# A nanobody against a RelE/ParE family toxin

The target is a RelE/ParE family toxin from Ignavibacteria, part of a type II toxin-antitoxin system.

Target sequence: MPFVVLIPKKVEKQIAALPVEVIERVLLLLGGLTNNPFPQNSKKLKNRNGYRLRIGEYRIIYEINENERSIIVLRVAHRKEVYKK

The site spans a strand carrying Val5 and Ile7, helical stretches from Lys9 to Ala16 and from Val20 to Asn35, and the loop residue Asn36. The binder is a nanobody, numbered sequentially along its chain.

Starting binder: QVQLVESGGGLVQAGGSLRLSCAASGYTSSILAMGWFRQAPGKEREGVAAMNLRSGSTLYADSVKGRFTISRDKGKNTVYLQMDSLKPEDTATYYCAAFVLRGSSGSYIQWGQGTQVTVSS

Here is the predicted structure of the unmutated complex.
């Protein structure tokens, strides 16, 4: 049963602020998580819960709820900004 | 709400071609990108091609570059996947997906029902 990818309103604003050319890459990466929440290019974060995907200079931070079969996107930001908030 | 309907799948011999269509309806102005994924039995669903509907920018999986082309119908939210030089390895259920921006409950990925592509050797 595939995972449901949830994108909170705060994160929606972060995605809307991305360069327009990044949007198709976001679709492919997030779509891939529905069947594999642990792709090869994902890494578990040190010193905090969650996982990180890379899109060029940008990072997607997410957590996995196995019981609910859901993935919540926590942050989408430039690599220089992703650790400040 | 956005609905996606795929069509165009079928049986084809290796070396042949097929063209898939995915028609979007509903709140289509909120769709930022559309793309194609595929899933073979016993394998994970994988991304094949995607298009930014605002810029027209495209992205392809390495395994299909030069053989598959994503395109769209001007003025409508219908995307196509032209599949040329098909190989038995391309056999899969092909799914259309849309990245939908929605202001009240957040963005989401909408999926179609899938269409079967079978490539015989």
């Amino acid at each position: 049963m595939p995972f449901v990818v949830l994108i909170p309103k705060k994160v929606e604003k972060q995605i809307a602020a991305l360069p327009v050319e990044v949007i198709e890459r976001v679709l492919l990466l997030l779509g891939g998580l529905t069947n594999n929440p642990f792709p090869q290019n994902s890494k578990k974060l040190k010193n905090r819960n969650g996982y990180r995907l890379r899109i060029g200079e940008y990072r997607i931070i997410y957590e996995i709820n196995e019981n609910e079969r859901s993935i919540i996107v926590l942050r989408v930001a430039h690599r220089k900004e992703v650790y400040k908030k | 709400q956005v609905q996606l309907v795929e069509s165009g799948g079928g049986l084809v011999q290796a070396g042949g071609s097929l063209r898939l269509s995915c028609a979007a309806s509903g709140y289509t102005s909120s769709i930022l990108a559309m793309g194609w994924f595929r899933q073979a039995p016993g394998k994970e669903r994988e991304g094949v091609a995607a298009m930014n509907l605002r810029s027209g920018s495209t992205l392809y999986a390495d395994s299909v570059k030069g053989r598959f082309t994503i395109s769209r119908d001007k003025g409508k939210n219908t995307v196509y996947l032209q599949m040329d030089s098909l190989k038995p390895e391309d056999t899969a259920t092909y799914y259309c997906a849309a990245f939908v921006l929605r202001g009240s409950s957040g963005s989401y990925i909408q999926w179609g029902q899938g269409t079967q592509v079978t490539v015989s050797s």

All structures and effects here come from computation, not experiment. Each trial builds on the best design so far and is compared with it.

## CDR3 and its neighbouring loops

The binder's Gly103, in CDR3, grazes the target's Lys9. Is arginine in place of Gly103 expected to increase affinity? No change is expected, and the starting design stays. Arg103 hydrogen-bonds to Lys9 through backbone, while the binder's Arg45 loses its bond to the target's Asn35, so gain and loss may cancel.

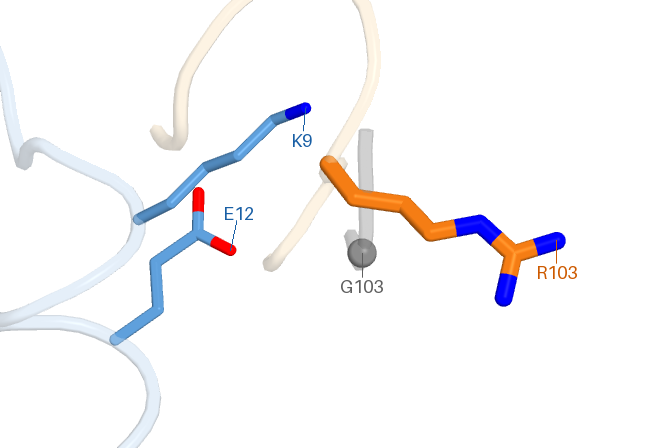
Arginine in place of Gly103 near Lys9 and Glu12, with the old side chain gray, the new one orange and target residues blue. Each close-up shows one of several predicted models, with close polar atoms joined by dashes; some don't hold up in repeat predictions, and the text doesn't count them.

Ser57 in CDR2 hydrogen-bonds to the target's Glu24, and Ile109 in CDR3 rests on its Leu27 and Leu30. Should valine in place of Ser57, with aspartate in place of Ile109, bind worse? Yes, far worse by prediction, so both are dropped. No reliable pose emerges. Losing a hydroxyl and putting a charge against leucines could each be costly.

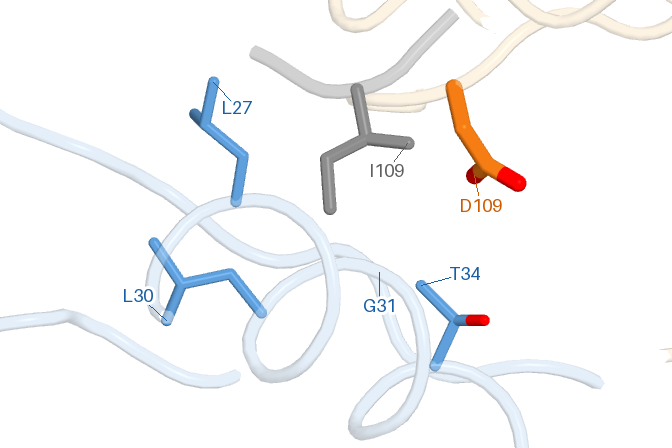
Aspartate in place of Ile109, beside the target's Leu27 and Leu30.

Ser55 in CDR2 lies against the target's Val20. Is lysine in place of Ser55, with alanine in place of Ile109, favourable or unfavourable? The prediction is strongly unfavourable, and the pair is discarded. The pose is again uncertain. Alanine may be too short to cover the leucines, though the lysine could also be responsible.

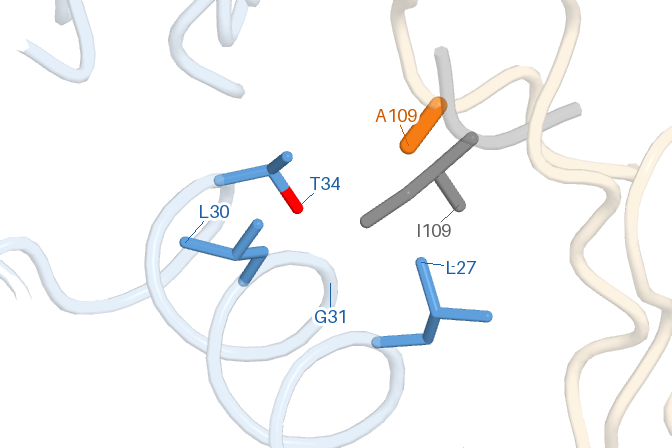
Alanine in place of Ile109, beside the target's Leu27 and Leu30.

Ser107 in CDR3 rests on the target's Ile7, pairs with it backbone to backbone, and hydrogen-bonds to Glu12. Does glutamate in place of Ser107 improve binding? No, predicted binding is on a par, and serine stays. Glu107 moves onto the target's Val4, while the binder's Tyr108 takes over contact with Ile7 and Glu12. The loop seems to compensate by shifting.

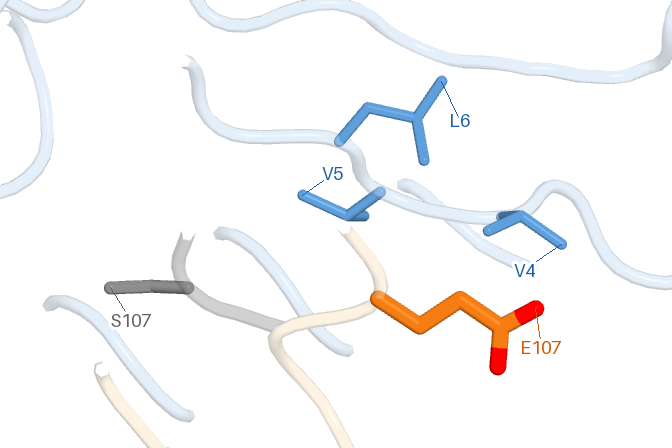
Glutamate in place of Ser107 near the target's Val4, Val5 and Leu6, with the old binder laid onto the new pose.

Met34 in CDR1 brushes the target's Leu27, and the backbone of Arg102 in CDR3 bonds to its Glu12. Are arginine in place of Met34 and isoleucine in place of Arg102 expected to raise affinity? No, a decrease is expected, and neither is kept. No dependable pose shows why, but position 34 usually faces a nanobody's core, where a charge would fit poorly.

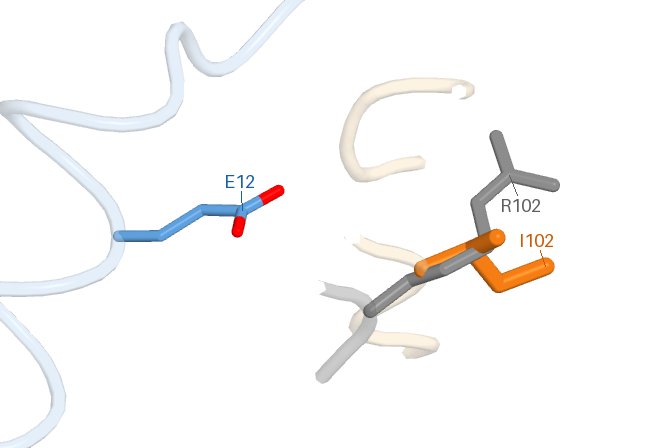
Isoleucine in place of Arg102, near the target's Glu12.

In CDR2, Met51 hardly reaches the target's Glu24, while Asn52 hydrogen-bonds to the backbone of its Val20. Would threonine in place of Met51 and isoleucine in place of Asn52 weaken binding? Yes, the predicted loss is large, so both go. The complex cannot be placed with confidence. Isoleucine has no side-chain group for that hydrogen bond, which may contribute.

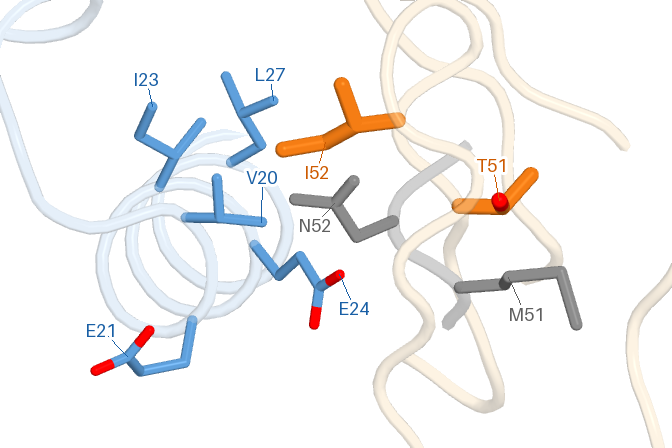
Threonine in place of Met51 and isoleucine in place of Asn52, near the target's Val20, Ile23 and Glu24.

Return to Ser107, between the target's Ile7 and Glu12. Is alanine in place of Ser107 favourable or unfavourable? It is predicted to be favourable, and this becomes the best design so far. Ala107 keeps the backbone pairing and nestles against both residues. The hydroxyl is apparently dispensable, and a methyl group may fit this spot more snugly.

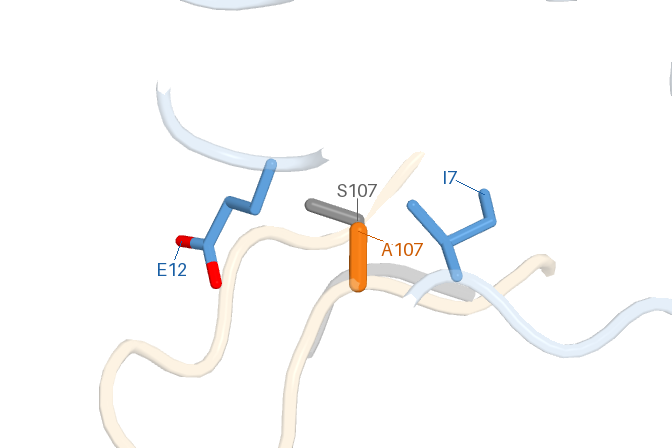
Alanine in place of Ser107, beside the target's Ile7 and Glu12.

## CDR3 over the strand and helices

The binder's Phe99 touches the target's Ile7, Ile15, Val26 and Leu27. Does valine in place of Phe99 improve binding? No, computed binding declines sharply, and phenylalanine stays. No convincing pose remains. Valine is also hydrophobic, but is probably too small to span this patch.

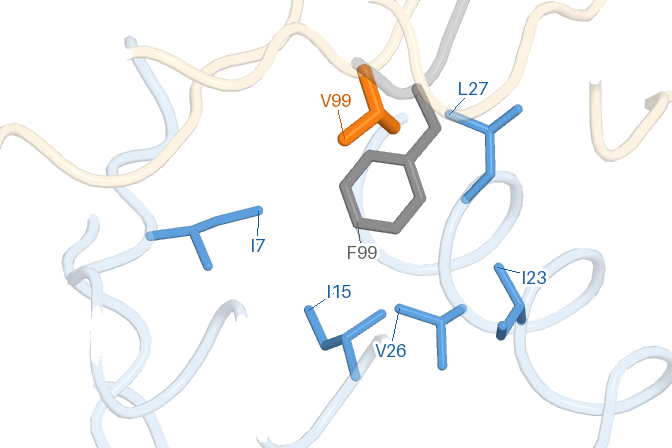
Valine in place of Phe99, among the target's Ile7, Ile15, Val26 and Leu27.

The binder's Leu101 leans on the target's Glu12, to which the Gly103 backbone now bonds. Are phenylalanine in place of Leu101 and asparagine in place of Gly103 expected to increase affinity? Yes, an increase is expected, and both are carried forward. Phe101 also reaches the target's Ile15 and Ala16, Asn103 keeps the backbone bond, and the binder's Gly106 adds its own to Glu12. The ring's wider coverage is a plausible cause, though the substitutions came together.

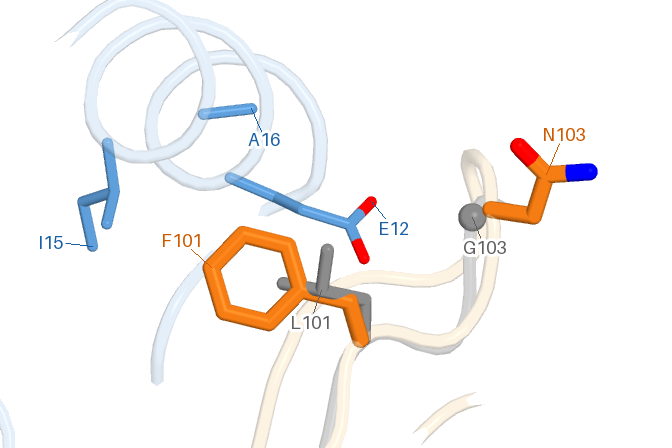
Phenylalanine in place of Leu101 and asparagine in place of Gly103, beside the target's Glu12, Ile15 and Ala16.

The binder's Ala107 sits against the target's Ile7 and Glu12. Should asparagine in place of Ala107 bind worse? Yes, it is predicted to bind much worse, and alanine remains. The pose becomes unreliable. An amide may crowd this spot without prompting the compensating shift seen with glutamate.

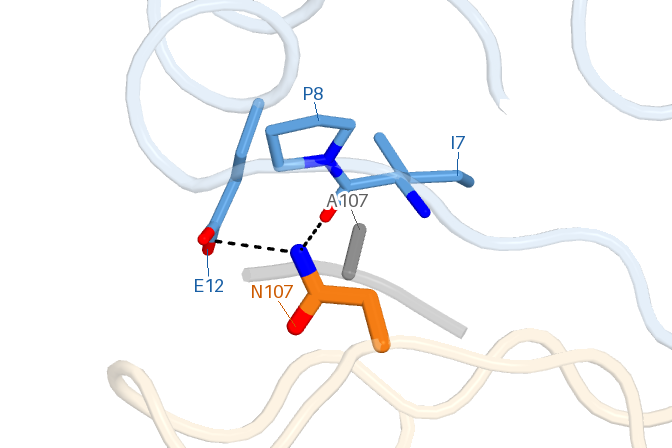
Asparagine in place of Ala107, near the target's Ile7, Pro8 and Glu12.

The binder's Phe101 covers the target's Glu12, Ile15 and Ala16, and Ile109 meets Leu27 and Leu30. How do glutamine in place of Phe101 and leucine in place of Ile109 fare? They are computed to be very unfavourable, and are set aside. Gln101 hydrogen-bonds to Glu12 but leaves Ile15 and Ala16. Leu109 trades Leu27 for Val5, and the binder's Phe99 also loses Leu27. The new bond seems a poor exchange for nonpolar contact.

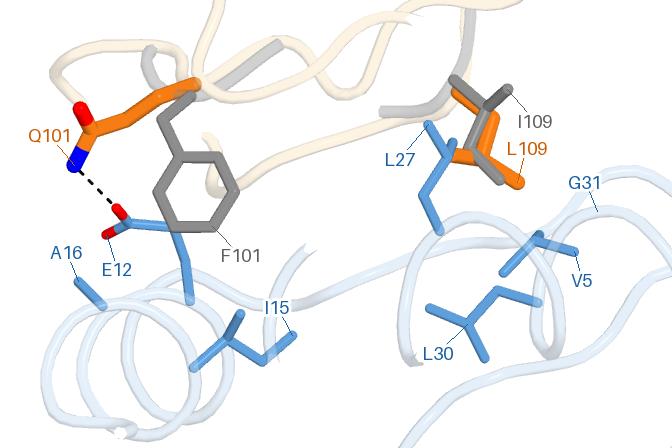
Glutamine in place of Phe101 and leucine in place of Ile109, near the target's Val5, Glu12, Ile15, Leu27 and Leu30.

## The helical face under the CDRs

Ala50 in CDR2 lies against the target's Glu24 and Leu28. Does leucine in place of Ala50, with leucine in place of Phe101 on the Glu12 helix, improve binding? No, modelled binding falls steeply, and neither is retained. Leu50 adds the target's Leu27, but Leu101 holds only Glu12, Asn52 loses its bond to Val20, and Phe99 leaves Ile7 and Ile15. Extra bulk at 50, the missing ring, or both may be to blame.

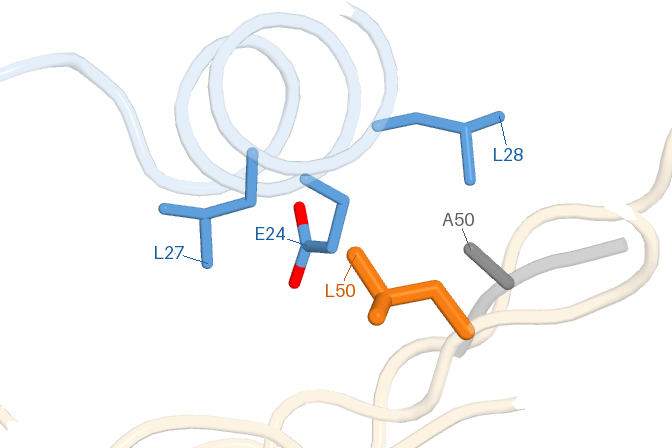
Leucine in place of Ala50, against the target's Glu24, Leu27 and Leu28.

The binder's Met34 skims the target's Leu27, and the Asn103 backbone bonds to Glu12. Are valine in place of Met34 and glycine in place of Asn103 expected to increase affinity? Yes, a gain is expected, making this the best design so far. Val34 has no lasting target contact, and Gly103 keeps the backbone bond. The binder's Phe101 now reaches Leu27, Phe99 leaves Ile7 and Ile15, and Asn52 moves from Val20 to Glu24. The benefit may lie in indirect repacking, which cannot be assigned to either substitution.

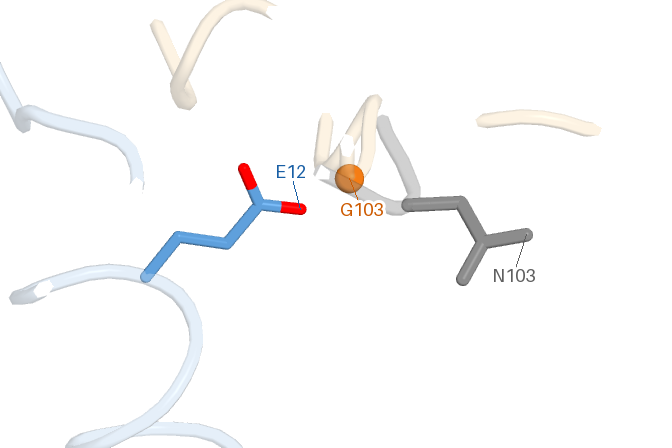
Glycine in place of Asn103, near the target's Glu12.

The binder's Phe99 now rests on the target's Leu27, and Ile109 on Val5 and Leu30. Should methionine in place of Phe99 and phenylalanine in place of Ile109 bind worse? Yes, far worse by computation, so both are dropped. Met99 adds Ile15 and Val26, and Phe109 trades Val5 for Leu27 and Gly31. However, the binder's Arg45 loses its bond to Asn35, and Asn52 returns from Glu24 to Val20. The new shapes may unsettle the wider interface.

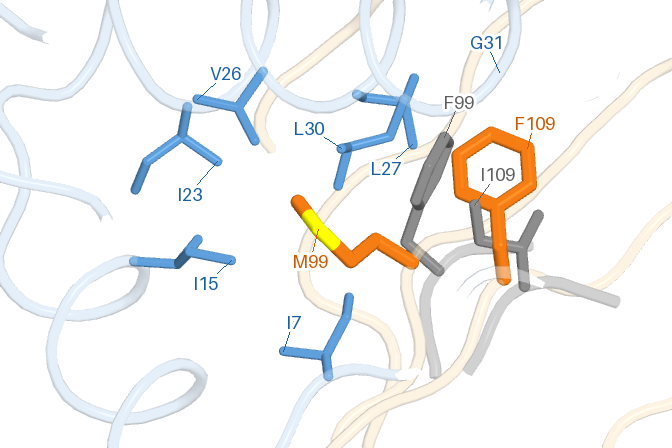
Methionine in place of Phe99 and phenylalanine in place of Ile109, near the target's Ile15, Val26, Leu27 and Leu30.

The binder's Ser57 now only grazes the target's Val20 and Glu24. Is asparagine in place of Ser57, with tryptophan in place of Phe99 over Leu27, favourable or unfavourable? Markedly unfavourable, by prediction, and the pair is not kept. With no trustworthy pose the cause is open, though tryptophan may be too bulky.

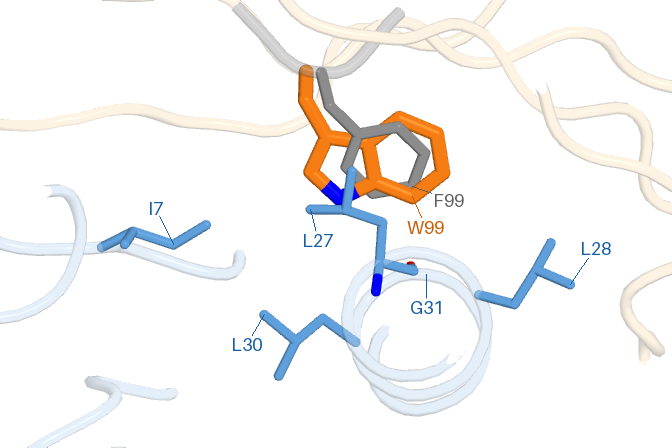
Tryptophan in place of Phe99, near the target's Ile7, Leu27 and Leu30.

## CDR3 around the target's Glu12

The binder's Phe101 spans the target's Glu12, Ile15 and Leu27, while Ser104 brushes Lys9. Do valine in place of Phe101 and leucine in place of Ser104 improve binding? No, a large decline is predicted, and both are discarded. Leu104 makes a backbone bond to Lys9, but Val101 touches only Glu12, and Gly103 loses its bond there. Valine probably cannot bridge the helices.

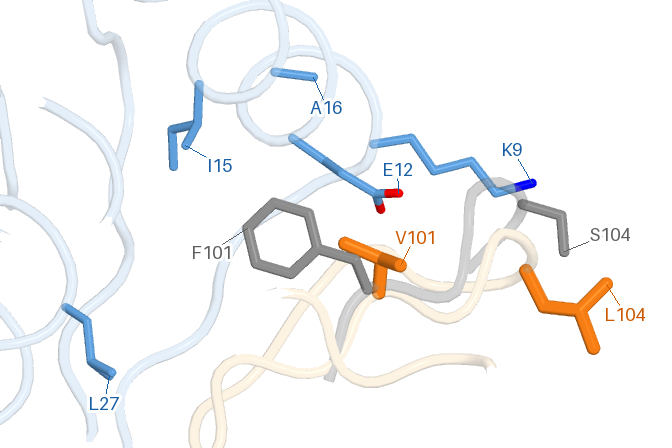
Valine in place of Phe101 and leucine in place of Ser104, near the target's Lys9, Glu12, Ile15 and Leu27.

The binder's Ala107 now makes backbone bonds to both Ile7 and Glu12 of the target. Is asparagine in place of Ala107, with leucine in place of the bridging Phe101, expected to increase affinity? No, a large decrease is expected, and neither stays. Asn107 bonds to the Ile7 backbone through its side chain, giving up the backbone pairing, and Leu101 loses Ile15 and Leu27. Both changes plausibly contribute.

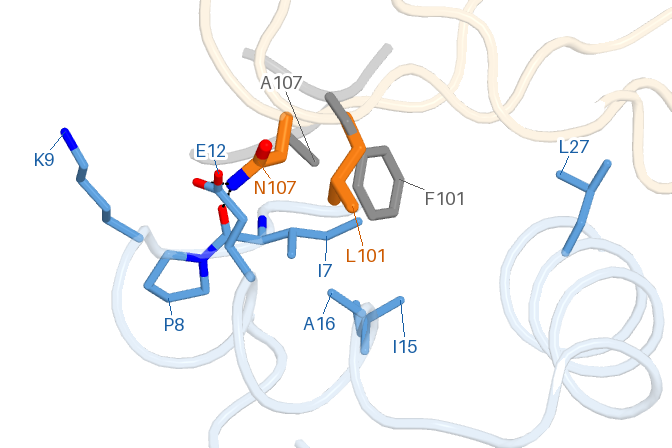
Leucine in place of Phe101 and asparagine in place of Ala107, near the target's Ile7, Glu12, Ile15 and Leu27.

## The whole interface

The best design overall has valine in place of Met34, phenylalanine in place of Leu101 and alanine in place of Ser107. It is predicted to bind far better than the start, with a confidently modelled interface.

Final binder: QVQLVESGGGLVQAGGSLRLSCAASGYTSSILAVGWFRQAPGKEREGVAAMNLRSGSTLYADSVKGRFTISRDKGKNTVYLQMDSLKPEDTATYYCAAFVFRGSSGAYIQWGQGTQVTVSS

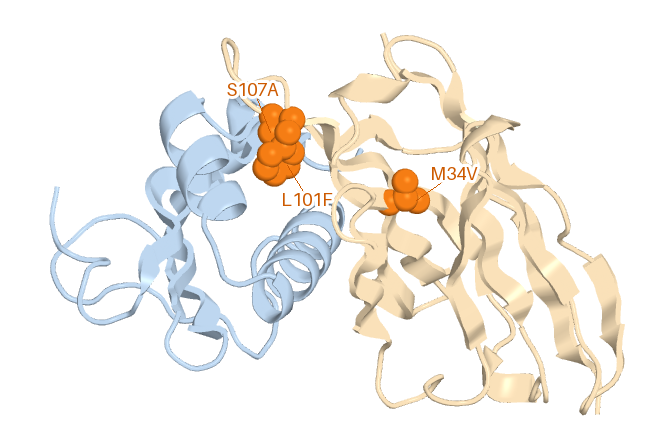
The final complex, with the target pale blue, the binder pale orange and side chains that differ from the start as orange spheres.

What does this target want? The predictions favor well-fitted nonpolar side chains in CDR3: Phe99 on the target's Leu27, Phe101 across Glu12, Ile15 and Leu27, and Ile109 on Val5 and Leu30. They favor a small alanine at 107, paired with the Ile7 backbone, and CDR3 backbone bonds to the target's Glu12, which need no side chain at 103.

In CDR2, the favored design keeps a small Ala50 and a polar Asn52 against the target's Glu24, with Leu59 over Glu24, Arg25 and Leu28. Its framework, never varied here, sets Phe37 and Trp111 around the target's Gly31, and bonds Glu44 and Arg45 to Asn36 and Asn35.

The predictions argue most directly against valine at 99 and asparagine at 107. Less directly, because those trials paired substitutions, they argue against giving up the ring at 101, replacing Ile109 or Asn52, enlarging Ala50, or placing a charge at the binder's position 34.